Engineer: The target is the mitomycin resistance protein from Acidobacteriota, possibly just one domain of it.

Target sequence: MATARQLAELISIGPAMLRDFDMLGIHSVAQLSKQEPRKMYERLNRKTGQRQDPCVLDTFCAAVAQARNPRLPANQCQWWYWSRKRKSTAHKEREATTRDARGPRVSQRDRQSPAEG

Starting minibinder, 66 residues: MSDVTFEQFREMLEAAYGDISEFTEEQFRVAFARFMEATENYDQSSPQFRAALRKAYKDLKELKAQ

A model of the two together, with the target as the first chain:
């Protein structure tokens, strides 16, 4: 039997993210595959008492996608693929609302809009 | 050493900030060189990598403003 993948082997995942997984009670790729990235992000915010950088959510998305698919295309293993997807979806929702209400808003997650700034 | 390419660097900045079309290629080259030096010993999940990316965007804004 080949080896089971370890969390540290996931693309975009290093020591800081492994500590976040530990804090969330996630210790294996199998456990990770059953998670929802937004719920992970919200739980982390609650456990730390602080709103985390939005790129943390994007990295959770990349990690969960990899956990669910060992052959995930390489571009989807990159956290910024998920940053773009998140912002694109939020932008479309604001534009649809703006067409009706004329009042676009910037996402509140945008406090850390620099990935790793 | 970071394995980030120049194209990935631009993609990261666009993903984080959205509007990078205002910067010239020369400004990107300066910011990228500094970013690569700053991230030499850090992987992409590290806080230091994230801080370097934020600093790179700040550098681009400063280079554009003078």
């Amino acid at each position: 039997m080949a080896t089971a993948r370890q969390l540290a082997e996931l693309i975009s995942i290093g020591p800081a993210m492994l500590r976040d997984f530990d804090m969330l009670g996630i210790h294996s790729v199998a456990q990770l595959s059953k998670q929802e990235p937004r719920k992970m992000y919200e739980r982390l915010n609650r456990k730390t008492g602080q709103r985390q950088d939005p790129c943390v959510l994007d990295t959770f998305c990349a990690a969960v996608a990899q956990a669910r698919n060992p052959r995930l295309p390489a571009n989807q293993c990159q956290w910024w693929y998920w940053s773009r997807k998140r912002k694109s979806t939020a932008h479309k929702e604001r534009e649809a609302t703006t067409r009706d209400a004329r009042g676009p808003r910037v996402s509140q997650r945008d406090r850390q809009s620099p990935a790793e700034g | 050493m970071s394995d980030v390419t120049f194209e990935q660097f631009r993609e990261m900045l666009e993903a984080a900030y959205g509007d990078i079309s205002e910067f010239t290629e020369e400004q990107f080259r300066v910011a990228f060189a500094r970013f690569m030096e700053a991230t030499e010993n850090y992987d992409q999940s590290s806080p230091q990598f994230r801080a370097a990316l934020r600093k790179a965007y700040k550098d681009l804004k400063e280079l554009k403003a003078q």

Where is the site?

Analyst: It spans the target's S12 to M17, the region around D53 and C55, and a helical face from W79 to K87. All structures and binding outcomes here are computed from modelled complexes, not measured.

Engineer: Call the best design so far the template. Does M12L/R50L make it less effective at binding?

Analyst: Yes, far less effective, the prediction says. In the template, M12 in helix 1 rests against target W79 and W80, and R50 in helix 3 against target D53 and C55. The candidate has no reliable placement, and neither substitution can be blamed alone.

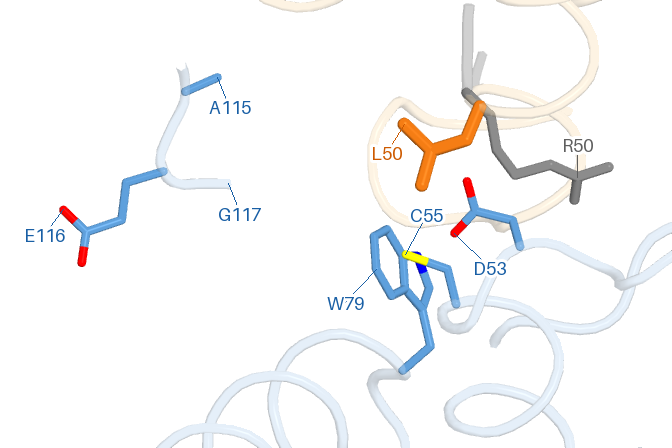
R50L near target D53, C55 and W79, with the old side chain gray, the new one orange and target residues blue. The close-ups each come from a single predicted structure, whose polar contacts are dashed; a bond that most other predictions lack is treated as absent in the text.

Engineer: D43T/F49H and the template bind about equally. True or false?

Analyst: False; predicted binding is far worse. The binder's loop residue D43 lies against target G14, while F49 in helix 3 only grazes target W79. With both replaced, there is no dependable complex to show which matters.

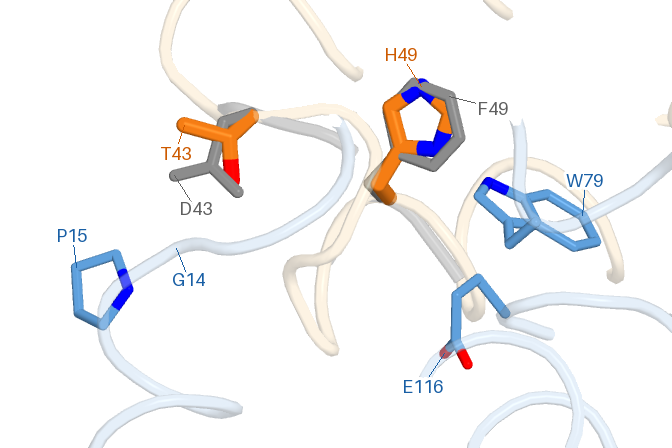
D43T/F49H laid onto the template's pose, near target G14, P15 and W79.

Engineer: Is binding worse or better with V30I/R50F?

Analyst: Far better in the prediction, and this becomes the template. Binder position 30, in helix 2, has no lasting target contact either way. F50 keeps arginine's contacts with target D53 and C55 and adds V56 and W79. An aromatic ring plausibly suits this largely nonpolar patch, though I30 may contribute.

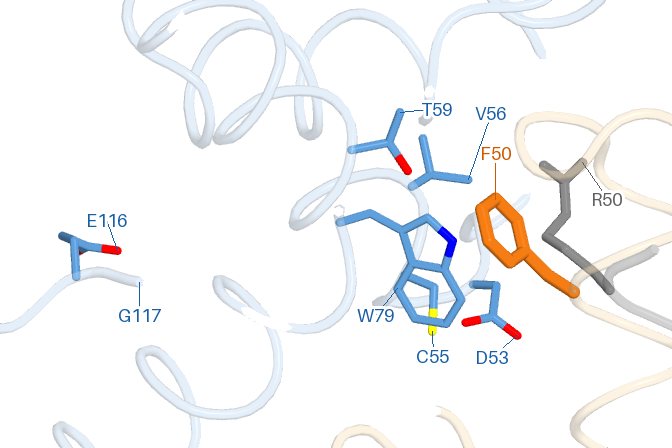
R50F among target D53, C55, V56 and W79.

Engineer: Does S45M make the binder less effective?

Analyst: Yes, it is predicted to be far less effective. The binder's loop serine hydrogen-bonds to the backbone of target G14 and M17. Methionine lacks the hydroxyl and needs more room, which may be why the candidate finds no settled position.

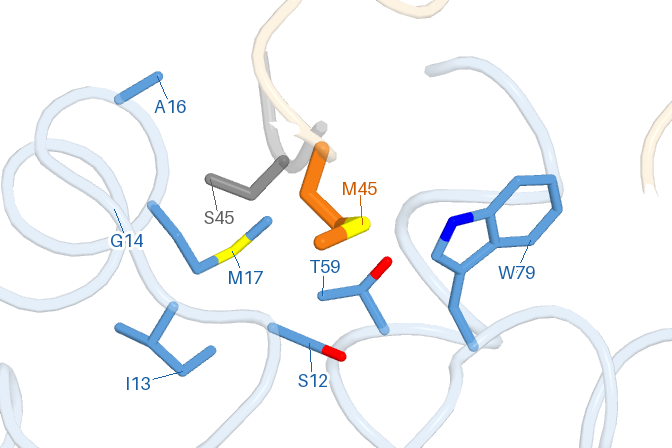
S45M near target S12, G14 and M17.

Engineer: S45N binds about as well as the template. True or false?

Analyst: False; it is expected to bind worse. Asparagine touches target I13 and M17 and keeps the backbone bond to G14, but trades the one to M17 for S12. A longer polar group seems an imperfect replacement for serine.

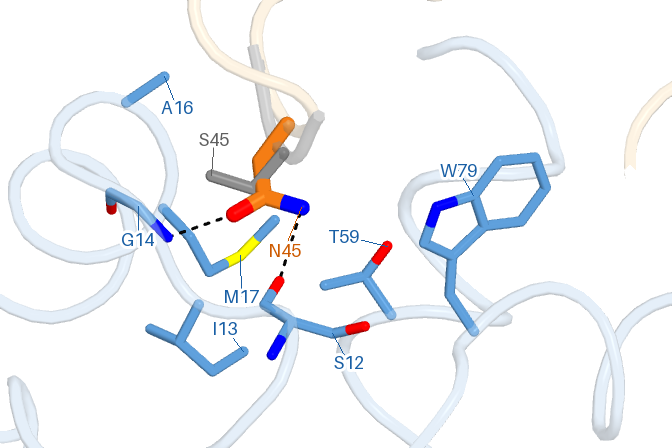
S45N near target S12, I13, G14 and M17.

Engineer: Is binding worse or better with S46T?

Analyst: Far worse, as modelled. Either loop residue only brushes target A16. Binder F49 gains contact with target W79, but binder S45 loses its bonds to the backbone of target G14 and M17. The added methyl may disturb the loop's shape.

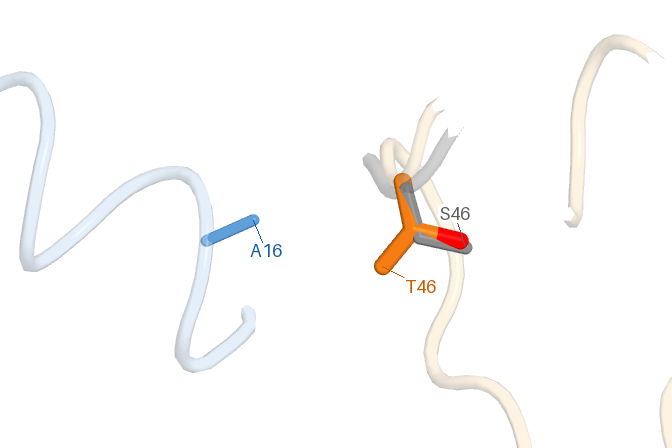
S46T near target A16, with the template laid onto the candidate's pose.

Engineer: Does A15L/S45R weaken binding?

Analyst: Yes, greatly, by prediction. Binder A15 in helix 1 nestles against target W80 and R84, and binder S45 bonds to the target backbone. The candidate has no trustworthy pose; either larger side chain could crowd the interface.

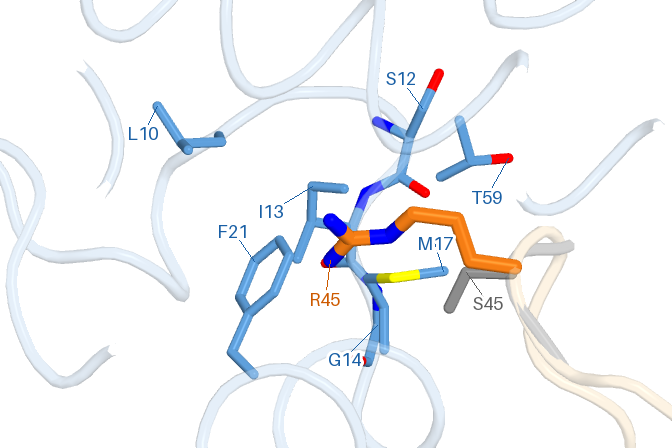
S45R laid onto the template's pose, near target I13, G14 and M17.

Engineer: A16Y/S46I and the template bind about equally. True or false?

Analyst: True, about equally in the prediction, so the template stays. Y16 in helix 1 keeps alanine's backbone bond to target K87, reaches target C55 and hydrogen-bonds to D53. I46 now meets target M17, D20, V56, T59 and F60. But the binder shifts: its D43 trades target G14 and P15 for a salt bridge with R19, and its Q44 loses a hydrogen bond to target W79. Gains and losses may cancel.

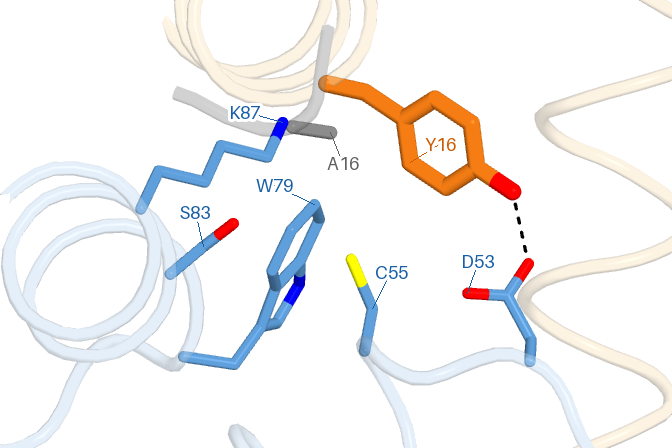
A16Y near target D53, C55 and K87.

Engineer: Is binding worse or better with P47Y?

Analyst: Predicted binding is far worse. This helix 3 proline skims target A16, and tyrosine merely skims target Q52. Meanwhile binder D43 loses contact with target G14, binder S45 its bond to G14, and binder Q44 its bond to target W79. Proline's rigidity may hold the preceding loop in place.

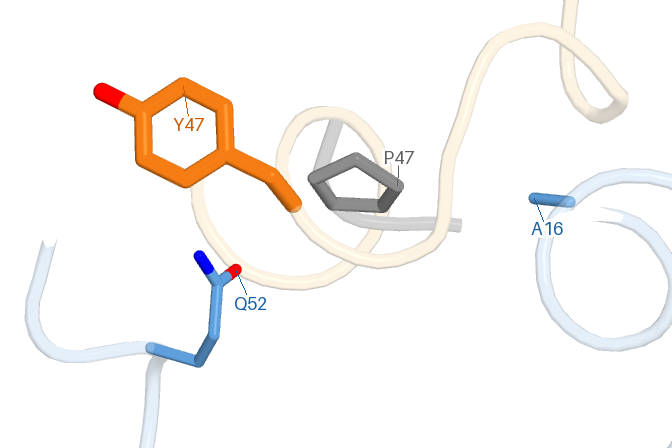
P47Y near target A16 and Q52.

Engineer: Does S45H leave the binder less effective?

Analyst: Yes, far less, as computed. Histidine still touches target M17 but bonds to the backbone of S12 in place of G14 and M17, and binder D43 loses contact with target G14. The ring probably cannot fit as serine does.

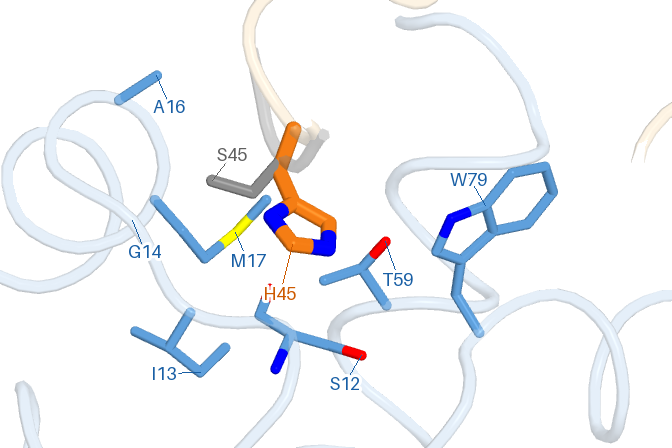
S45H near target S12, G14 and M17.

Engineer: D43L/F50R roughly matches the template. True or false?

Analyst: False; it is predicted to bind far worse. Binder D43 sits against target G14 and P15, and binder F50 covers the patch around target V56 and W79. The candidate has no reliable placement. Restoring arginine plausibly sacrifices nonpolar contact, but D43L may also hurt.

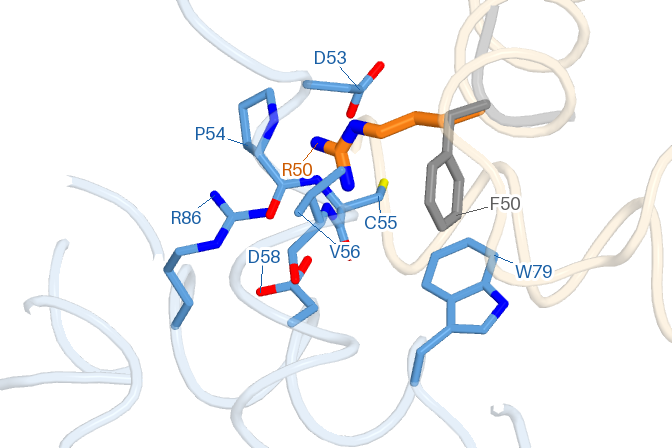
F50R laid onto the template's pose, near target D53, C55, V56 and W79.

Engineer: Is binding worse or better with M1P?

Analyst: Better, by prediction, and the substitution joins the template. Neither residue at the binder's N-terminus keeps contact with the target, so the contacts do not explain the gain.

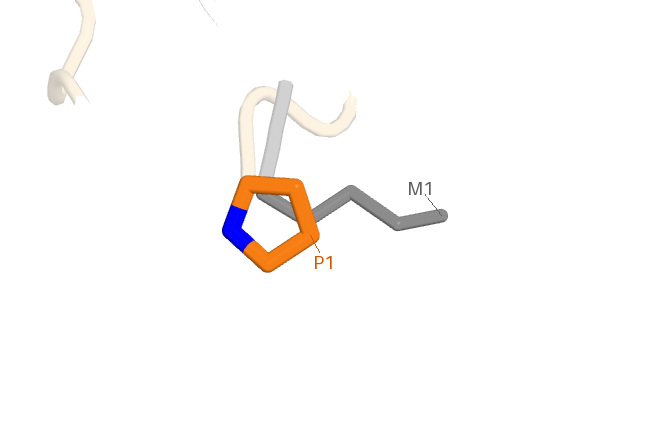
M1P, with no target residue close enough to draw.

Engineer: Does F50L make binding less effective?

Analyst: Yes, the predicted loss is large. The binder's phenylalanine spans target D53, C55, V56 and W79, whereas leucine yields no convincing complex. Being hydrophobic is apparently insufficient; the ring's size and flat face probably matter.

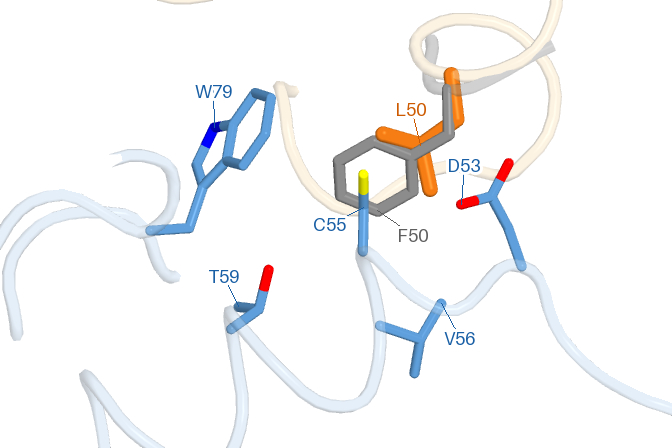
F50L near target D53, C55, V56 and W79.

Engineer: A15K and the template bind about equally. True or false?

Analyst: False; modelled binding is far worse. The binder's alanine fits against target W80 and R84, while the candidate's position is uncertain. Lysine may be too long, and its positive charge could repel R84. Crowding would also fit A15L/S45R.

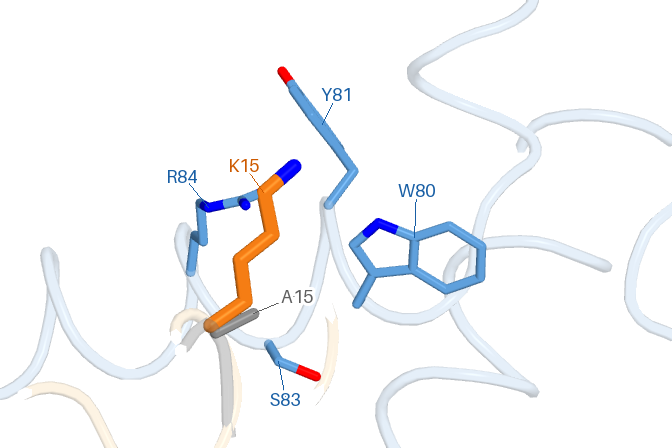
A15K laid onto the template's pose, near target W80 and R84.

Engineer: Is binding worse or better with R54I?

Analyst: Far worse, the prediction says. Binder R54 in helix 3 forms a salt bridge with target D53. Uncharged isoleucine scarcely reaches that aspartate, so the lost charge pair is the likely cause.

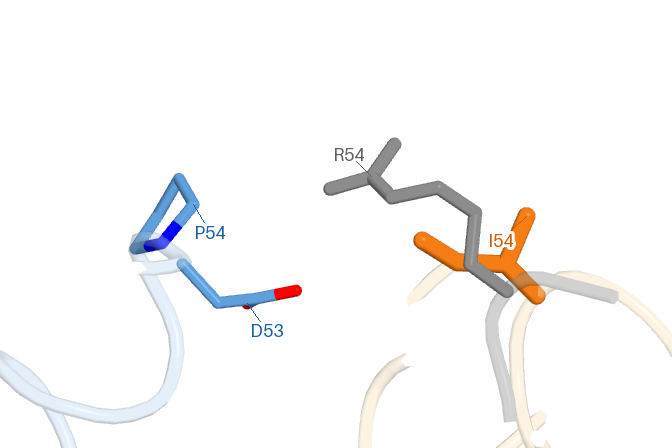
R54I near target D53 and P54.

Engineer: Does A16I render the binder less effective?

Analyst: No, it is predicted to be more effective, and becomes the template. Isoleucine retains alanine's backbone hydrogen bond to target K87 and adds contact with target C55 and W79. It probably fills nonpolar space that alanine leaves open.

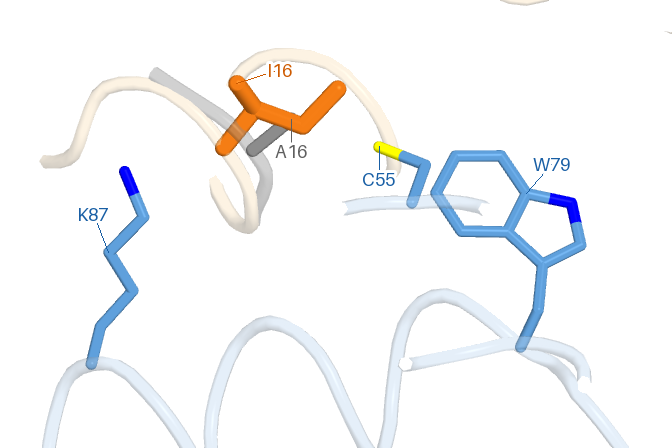
A16I near target C55, W79 and K87.

Engineer: Which design ranks best overall?

Analyst: The one carrying M1P/A16I/V30I/R50F. It is predicted to bind far better than the start, with a confidently modelled interface.

Its sequence: PSDVTFEQFREMLEAIYGDISEFTEEQFRIAFARFMEATENYDQSSPQFFAALRKAYKDLKELKAQ

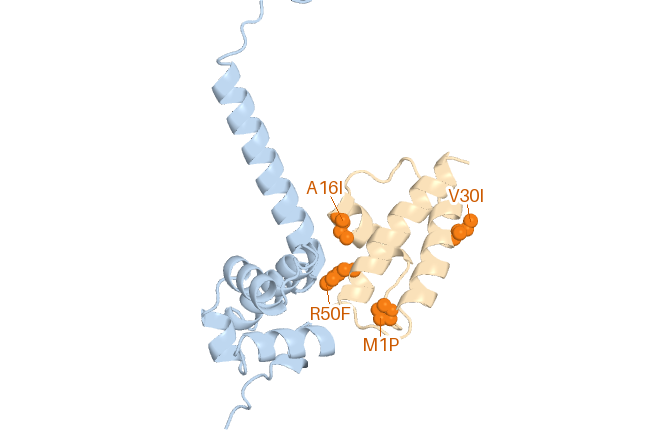
The whole final complex, target pale blue and binder pale orange, with side chains that differ from the start as orange spheres.

Engineer: What does this target want from a binder?

Analyst: The predictions favor nonpolar cover over target C55, V56 and W79, supplied by an aromatic ring at binder position 50 and helped by isoleucine at 16. Binder Q8, E11, M12 and L53 sit around the target's tryptophans, though none is varied alone. Opposite charges flank this core: binder R54 pairs with target D53, and binder E14, also untested, with target R84.

They also favor small residues where the fit looks close: alanine at binder position 15, against target W80 and R84, and serine at 45, bonding to the target backbone. The binder loop carrying D43, Q44 and S45 appears to benefit from keeping S46 and P47. The predictions argue against bulk at 15 or 45, losing the ring at 50 or the charge at 54, and substitutions that disturb that loop's hydrogen bonds without compensating contacts.